# Reshaping a Minibinder for a DUF465 Protein

The starting design is a 93-residue, four-helix minibinder set against a DUF465 domain-containing protein from Gammaproteobacteria.

Target sequence: MPLEQHPLSREFPDFHAELKQLHGNDAHFTRLAADYESLDKRIYEVEGGREPLDDLALQGLKQQRVQLKDEIAERLRKANGKGH

Starting binder: MSKQERLERVYEKHMRAFVERAREVGRRYGISPEVVERKREAVRRLLDDLHRKRISRDTFDDELYEVFRDLPPELGGAGLRESFREEIFRILQ

Computed backbone of the complex, before any changes:
């Protein structure tokens, strides 16, 4: 399979309205989303061979991406009202 | 066991895991014992503020994220896991 980036719109297809709303109007969410996208791009460059990184550090980046995605998911659910 | 004692146990459990991860990879990425201790103290202050109702749960979540945001992402999981928040909220509900 080809390597792919994991943009938030692809990862959260059911939350497009919430993504748009929060991105412009919630400073914390905007920062969180930016950190996720930066990290996802970096992982893509490492796995594509364009950035060297040892296995332990790459696993660390991937664990951080999971953590960021989980935090984003929680904020999307709260904005949708399903987290209550 | 008192609510304060239960909160302390959850705090110590999760901070021990953070210290262990930081020790494992921290020398490679420039994380000093002083940085680790400042982060532990920041988490304790946030937890005390939450417990005393000086801050909301939303503020606690936002500030907790900021405590660890400046760490190299290579540490992945060096910050607190989602389970920390779940355990804290269970005690405080």
């Amino acid at each position: 399979m080809p390597l792919e980036q994991h943009p938030l719109s692809r990862e959260f297809p059911d939350f497009h309205a919430e993504l748009k709303q929060l991105h412009g109007n919630d400073a914390h969410f905007t920062r969180l989303a930016a950190d996720y996208e930066s990290l996802d791009k970096r992982i893509y460059e490492v796995e594509g061979g364009r950035e060297p990184l040892d296995d332990l550090a790459l696993q660390g980046l991937k664990q951080q991406r999971v953590q960021l995605k989980d935090e984003i998911a929680e904020r999307l659910r709260k904005a949708n009202g399903k987290g209550h | 066991m008192s609510k304060q004692e239960r909160l302390e146990r959850v705090y110590e459990k999760h901070m021990r895991a953070f210290v262990e991860r930081a020790r494992e990879v921290g020398r490679r990425y420039g994380i000093s014992p002083e940085v680790v201790e400042r982060k532990r103290e920041a988490v304790r202050r946030l937890l005390d503020d939450l417990h005393r109702k000086r801050i909301s749960r939303d503020t606690f979540d936002d500030e907790l994220y900021e405590v660890f945001r400046d760490l190299p992402p290579e540490l992945g999981g060096a910050g607190l896991r989602e389970s920390f928040r779940e355990e804290i909220f269970r005690i405080l509900q």

The binder's third helix supplies much of the interface. Its Y65 rests against target H28, L32 and L68 and hydrogen-bonds to target D35, while D58, D62, E66 and R69 form salt bridges with target K78, R75, R31 and D35, respectively. In the following loop, P73 and E74 lie against target L61, and E74 pairs with target R42. From the first helix, V25 touches target L56 and R28 pairs with target D54.

All structures and binding changes here come from computational prediction rather than laboratory measurement. Each variant is built from, and compared with, the best design so far, called the incumbent.

## 1. D62Y

With D62Y, predicted binding is weaker. The aspartate touches target H28 and pairs with target R75, whereas the tyrosine variant cannot be placed reliably. The ring may be too bulky for this spot.

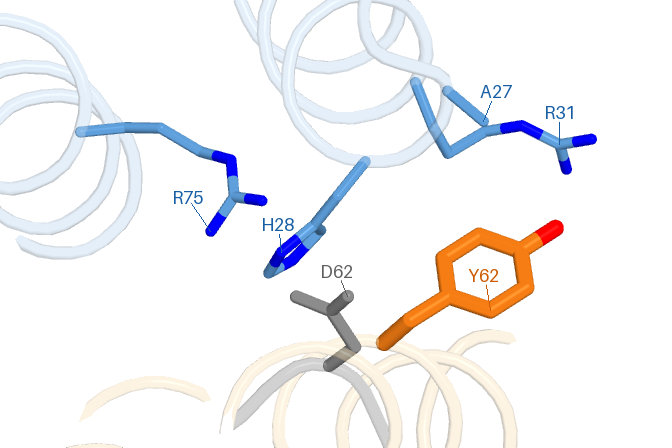
D62Y near target H28, R31 and R75, with the old side chain gray, the new one orange and target residues blue. Each close-up shows one of several predicted models, with close polar atoms joined by dashes; only those that persist from model to model count as bonds in the text.

## 2. R81Y and E82I

Together, R81Y and E82I make predicted binding much stronger. Both original residues, in the fourth helix, only graze the target. Now Y81 hydrogen-bonds to target H28 and R75, and I82 rests against target Q67. The binder shifts, with D61 replacing D62 as the partner of target R75. Engaging this helix plausibly explains the gain, though neither substitution is isolated. This variant becomes the incumbent.

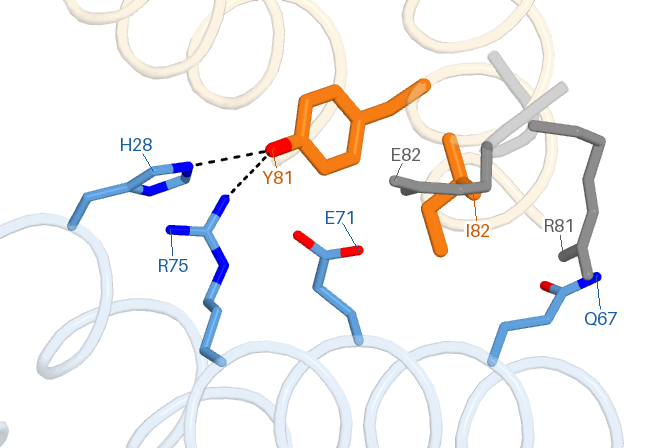
R81Y and E82I among target H28, Q67, E71 and R75, with the old binder overlaid on the new pose.

## 3. P73L and R85Y

The variant carrying P73L and R85Y is predicted to bind far worse. In the incumbent, P73 nestles against target L39 and L61, and R85 pairs with target E71. The variant finds no dependable placement, perhaps through losing proline's loop rigidity, the salt bridge or both.

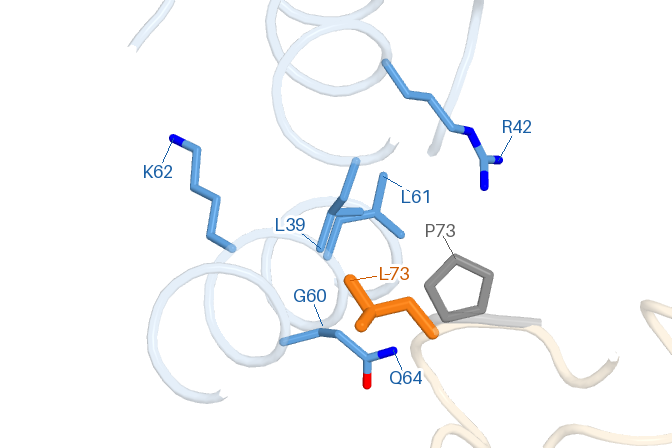
P73L near target L39, L61 and Q64, overlaid on the earlier pose.

## 4. R69Y and G76Q

Predicted binding is sharply reduced by R69Y with G76Q. R69 forms a salt bridge with target D35, and the loop residue G76 just brushes target Q64. Tyrosine lacks the charge and glutamine may strain the loop, but the new arrangement is too uncertain to separate these explanations.

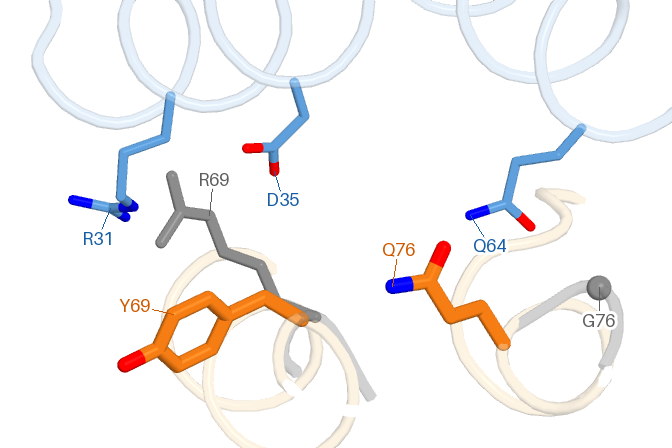
R69Y and G76Q beside target R31, D35 and Q64, overlaid on the earlier pose.

## 5. D61E and Y65V

Combining D61E and Y65V gives a design far inferior by the score, with no reliable fit. D61 bonds to target H28 and R75, while Y65 spans target H28, R31, L32 and D35. Valine lacks tyrosine's reach and hydroxyl, and the longer glutamate may misplace its charge.

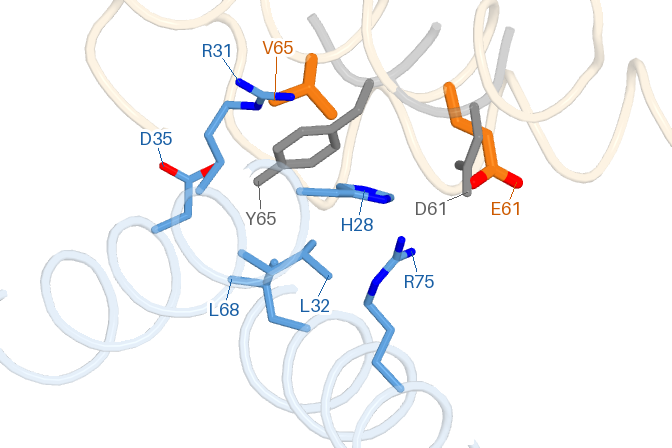
D61E and Y65V among target H28, L32, D35 and R75.

## 6. H51V and D61L

H51V with D61L is much less likely to bind, by the model, and its position is unresolved. H51, in the second helix, has no lasting target contact. Suspicion therefore falls on leucine's inability to replace the D61 bonds to target H28 and R75, although H51V could disturb the fold.

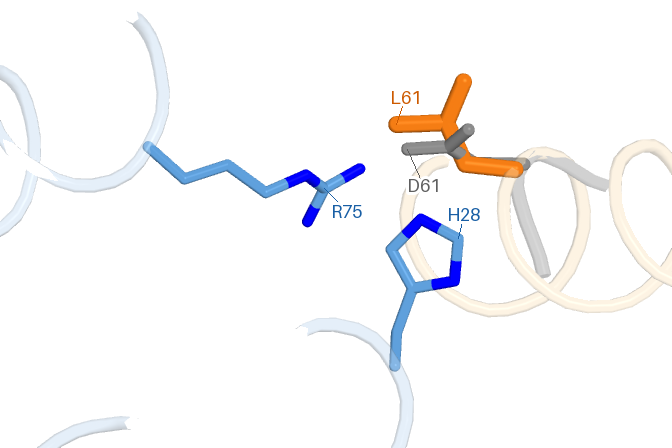
D61L beside target H28 and R75.

## 7. E74R

E74R alone greatly weakens predicted binding. Glutamate pairs with target R42 and touches target L61, but arginine merely skims target L56. Nearby, P73 leaves target L39 and the G77 backbone loses its bond to target Q64. Repulsion from target R42 may dislodge the loop.

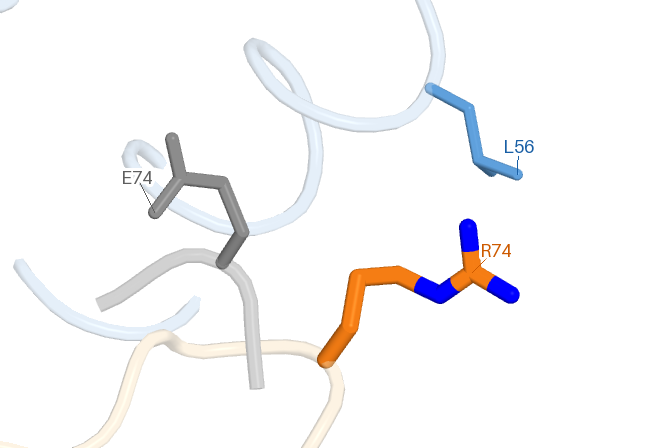
E74R near target L56, with the old binder overlaid on the new pose.

## 8. D62S and E74M

Predicted binding improves with D62S and E74M. Salt bridges to target R31 and R42 disappear. Instead, S62 sits against target H28 and M74 against target A57 and L61, a nonpolar patch that should suit methionine. Y29 also gains a hydrogen bond to target D54, and Y65 reaches target L68. Their separate effects are unknown, but both substitutions enter the incumbent.

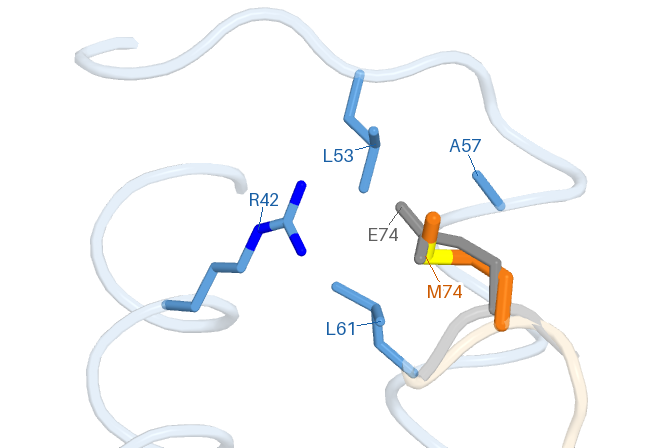
E74M among target R42, L53, A57 and L61.

## 9. R69K and Y81F

The pair R69K and Y81F is predicted to bind much worse, and no trustworthy complex emerges. Phenylalanine lacks the hydroxyl that Y81 offers target H28 and R75. Lysine keeps its charge but may not reproduce arginine's geometry against target R31 and D35. Even conservative substitutions can remove specific interactions.

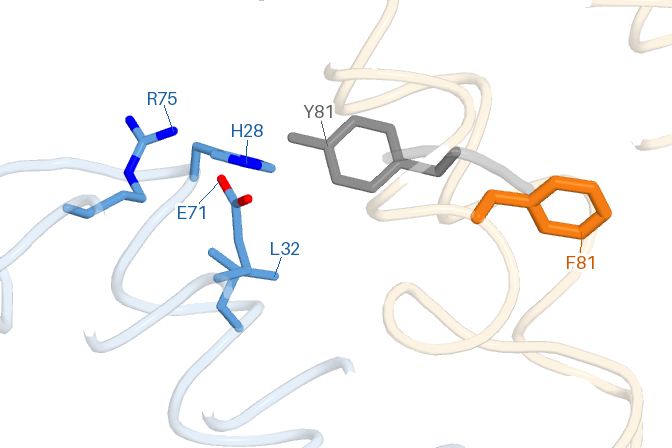
Y81F near target H28, L32, E71 and R75.

## 10. Y29L

Y29L leaves predicted binding essentially unchanged. This first-helix position loses its hydrogen bond to target D54, and leucine finds no stable partner, suggesting that the bond contributes little. The incumbent stays.

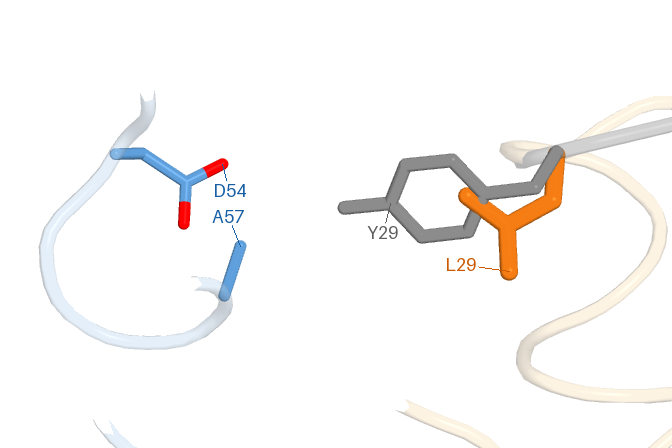
Y29L near target D54 and A57.

## 11. D61Q and I82H

With D61Q and I82H, predicted binding is far weaker. Q61 touches target H28 but gives up the salt bridge to target R75. H82 trades packing against target Q67 and E71 for a hydrogen bond to the latter. G77 and A78 also lose contacts with target Q64, and new salt bridges elsewhere apparently fail to compensate.

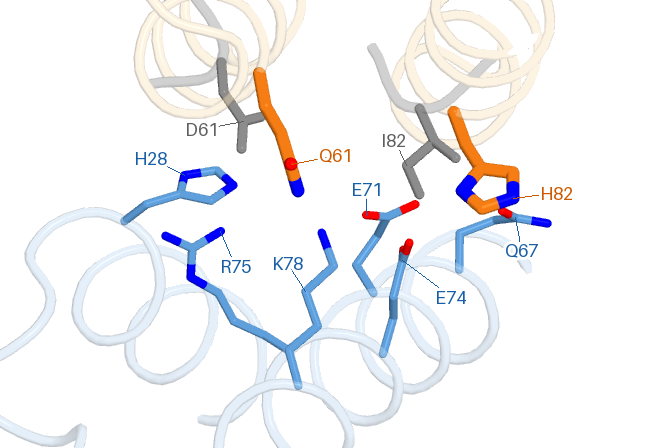
D61Q and I82H among target H28, Q67, E71 and R75.

## 12. G79A and Y81L

G79A plus Y81L is markedly inferior by the score and leaves the binder's placement uncertain. Leucine cannot make the Y81 hydrogen bonds to target H28 and R75. Alanine could in principle keep the G79 backbone bond to target Q67, making Y81L the likelier cause.

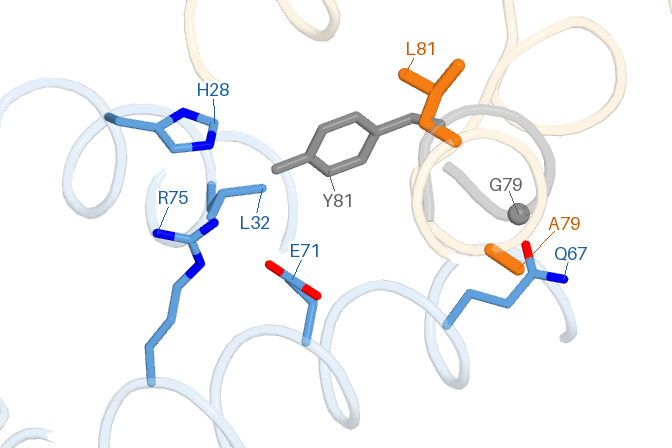
G79A and Y81L near target H28, Q67 and R75, overlaid on the earlier pose.

## 13. Y29D and R69I

By the model, Y29D and R69I make binding far less likely, with no settled orientation. Aspartate puts a negative charge where Y29 bonds to acidic target D54, and isoleucine cannot replace the R69 salt bridge to target D35. Either could contribute.

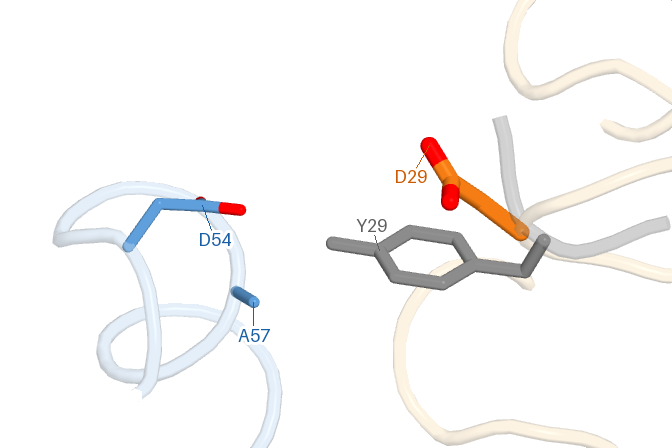
Y29D near target D54 and A57, overlaid on the earlier pose.

## 14. R69V and Y81G

R69V and Y81G greatly reduce predicted binding. V69 still touches target R31 but cannot pair with target D35. G81 only grazes target E71, forfeiting the bonds to target H28 and R75, and D61 loses its salt bridge too. The remaining packing seems a poor replacement for these polar links.

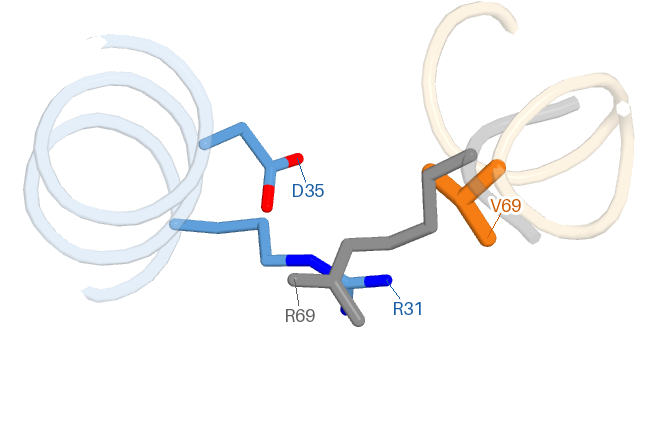
R69V beside target R31 and D35.

## 15. A78K

The A78K variant is predicted to bind far worse. Like alanine, lysine lies against target Q64 and L68, but the backbone hydrogen bonds from binder positions 77 and 78 to target Q64 vanish. A small side chain probably lets the start of the fourth helix approach closely.

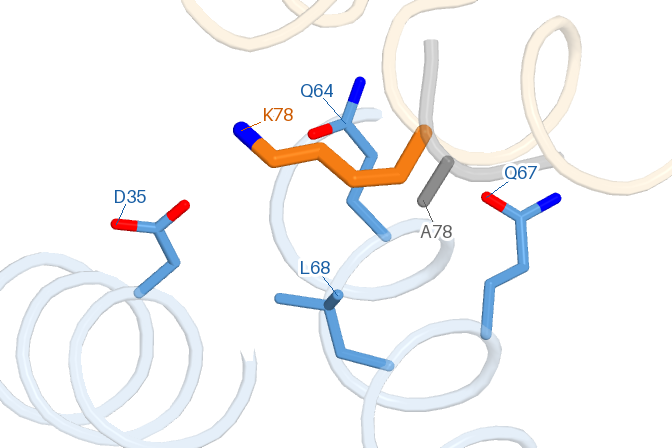
A78K among target D35, Q64, Q67 and L68.

## 16. Y29D and Y65D

Predicted binding falls steeply with Y29D and Y65D, and the complex is poorly defined. The tyrosines hydrogen-bond to target D54 and D35, respectively, so each aspartate risks repulsion. Y65D also removes the ring covering target L32 and L68.

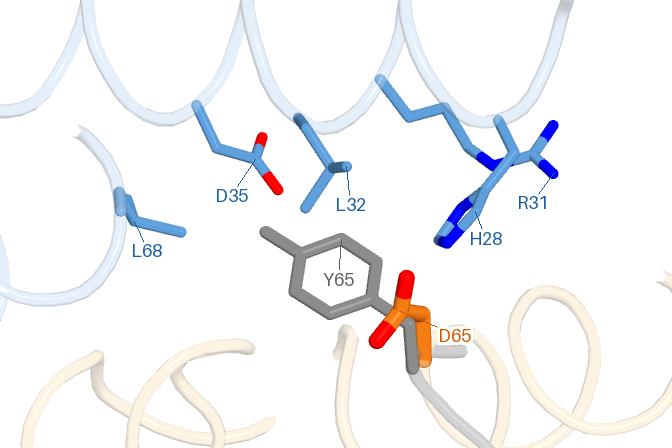
Y65D among target H28, L32, D35 and L68, overlaid on the earlier pose.

## 17. Y29M and R85N

Y29M with R85N is far inferior by the score. Neither new residue holds a target contact, so the Y29 bond to target D54 and the R85 salt bridge to target E71 both go. Since Y29L is tolerated, the salt bridge is probably the costlier loss.

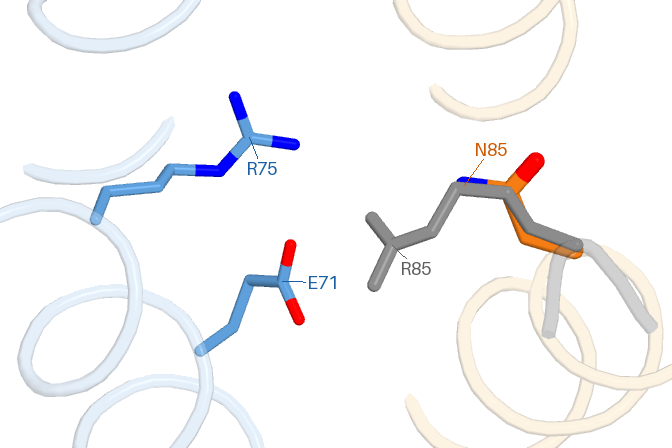
R85N near target E71 and R75.

## 18. I82R

I82R makes predicted binding stronger. Arginine retains isoleucine's packing against target Q67 and E71 and extends it to target D70. It also hydrogen-bonds to target Q67 and forms salt bridges with target E71 and E74. A long, positively tipped chain appears well matched to this acidic patch, and the substitution joins the incumbent.

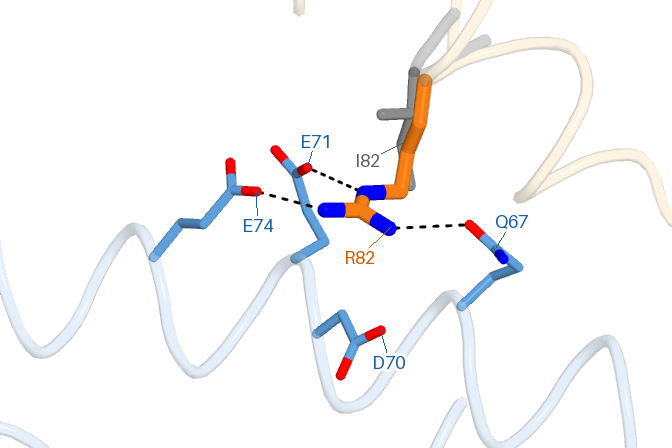
I82R among target Q67, D70, E71 and E74.

## 19. Y29T and G79A

Predicted binding is about the same with Y29T and G79A. Threonine loses tyrosine's packing against target L53 and A57, while alanine settles against target Q67, which glycine only brushes. Both may be harmless, or their effects may cancel. Neither is kept.

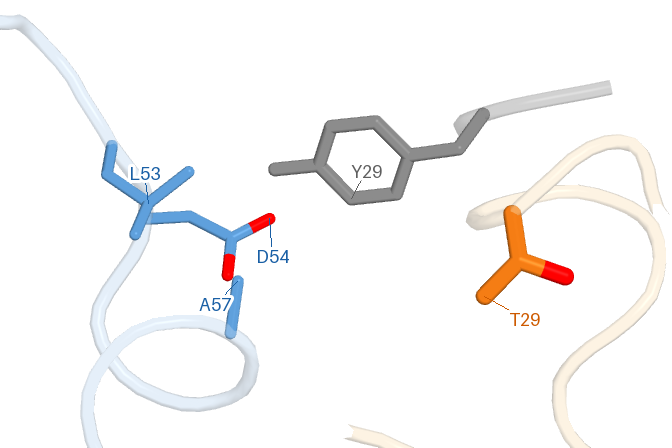
Y29T near target L53, D54 and A57.

## The resulting design and the target's preferences

Variant 18 is the best overall. It differs from the start by D62S, E74M, R81Y and E82R, has a confidently modelled interface, and is predicted to bind far better than the starting design.

Final binder: MSKQERLERVYEKHMRAFVERAREVGRRYGISPEVVERKREAVRRLLDDLHRKRISRDTFDSELYEVFRDLPPMLGGAGLYRSFREEIFRILQ

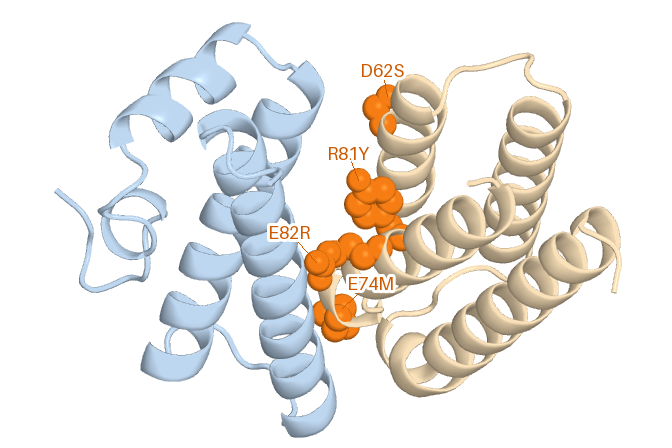
The final complex, with the target pale blue, the binder pale orange and side chains that differ from the start as orange spheres.

The predictions favor an interface carried by the binder's third and fourth helices and their connecting loop, although much of the evidence comes from paired substitutions. Tyrosine suits position 65, covering target L32 and L68 while bonding to target D35, and position 81, bonding to target H28, E71 and R75. Around these rings they favor matched charges: D61 for target R75, R69 for target D35, and R82 and R85 for the acidic patch around target E71.

In the loop, the preference is for P73 and M74 against the nonpolar surface around target L61, followed by a small A78 that lets the backbone reach target Q64. Binder position 29 appears more forgiving. The predictions argue against a bulky ring at 62, long positive side chains at 74 or 78, and substitutions that strip away the central tyrosines or their surrounding salt bridges.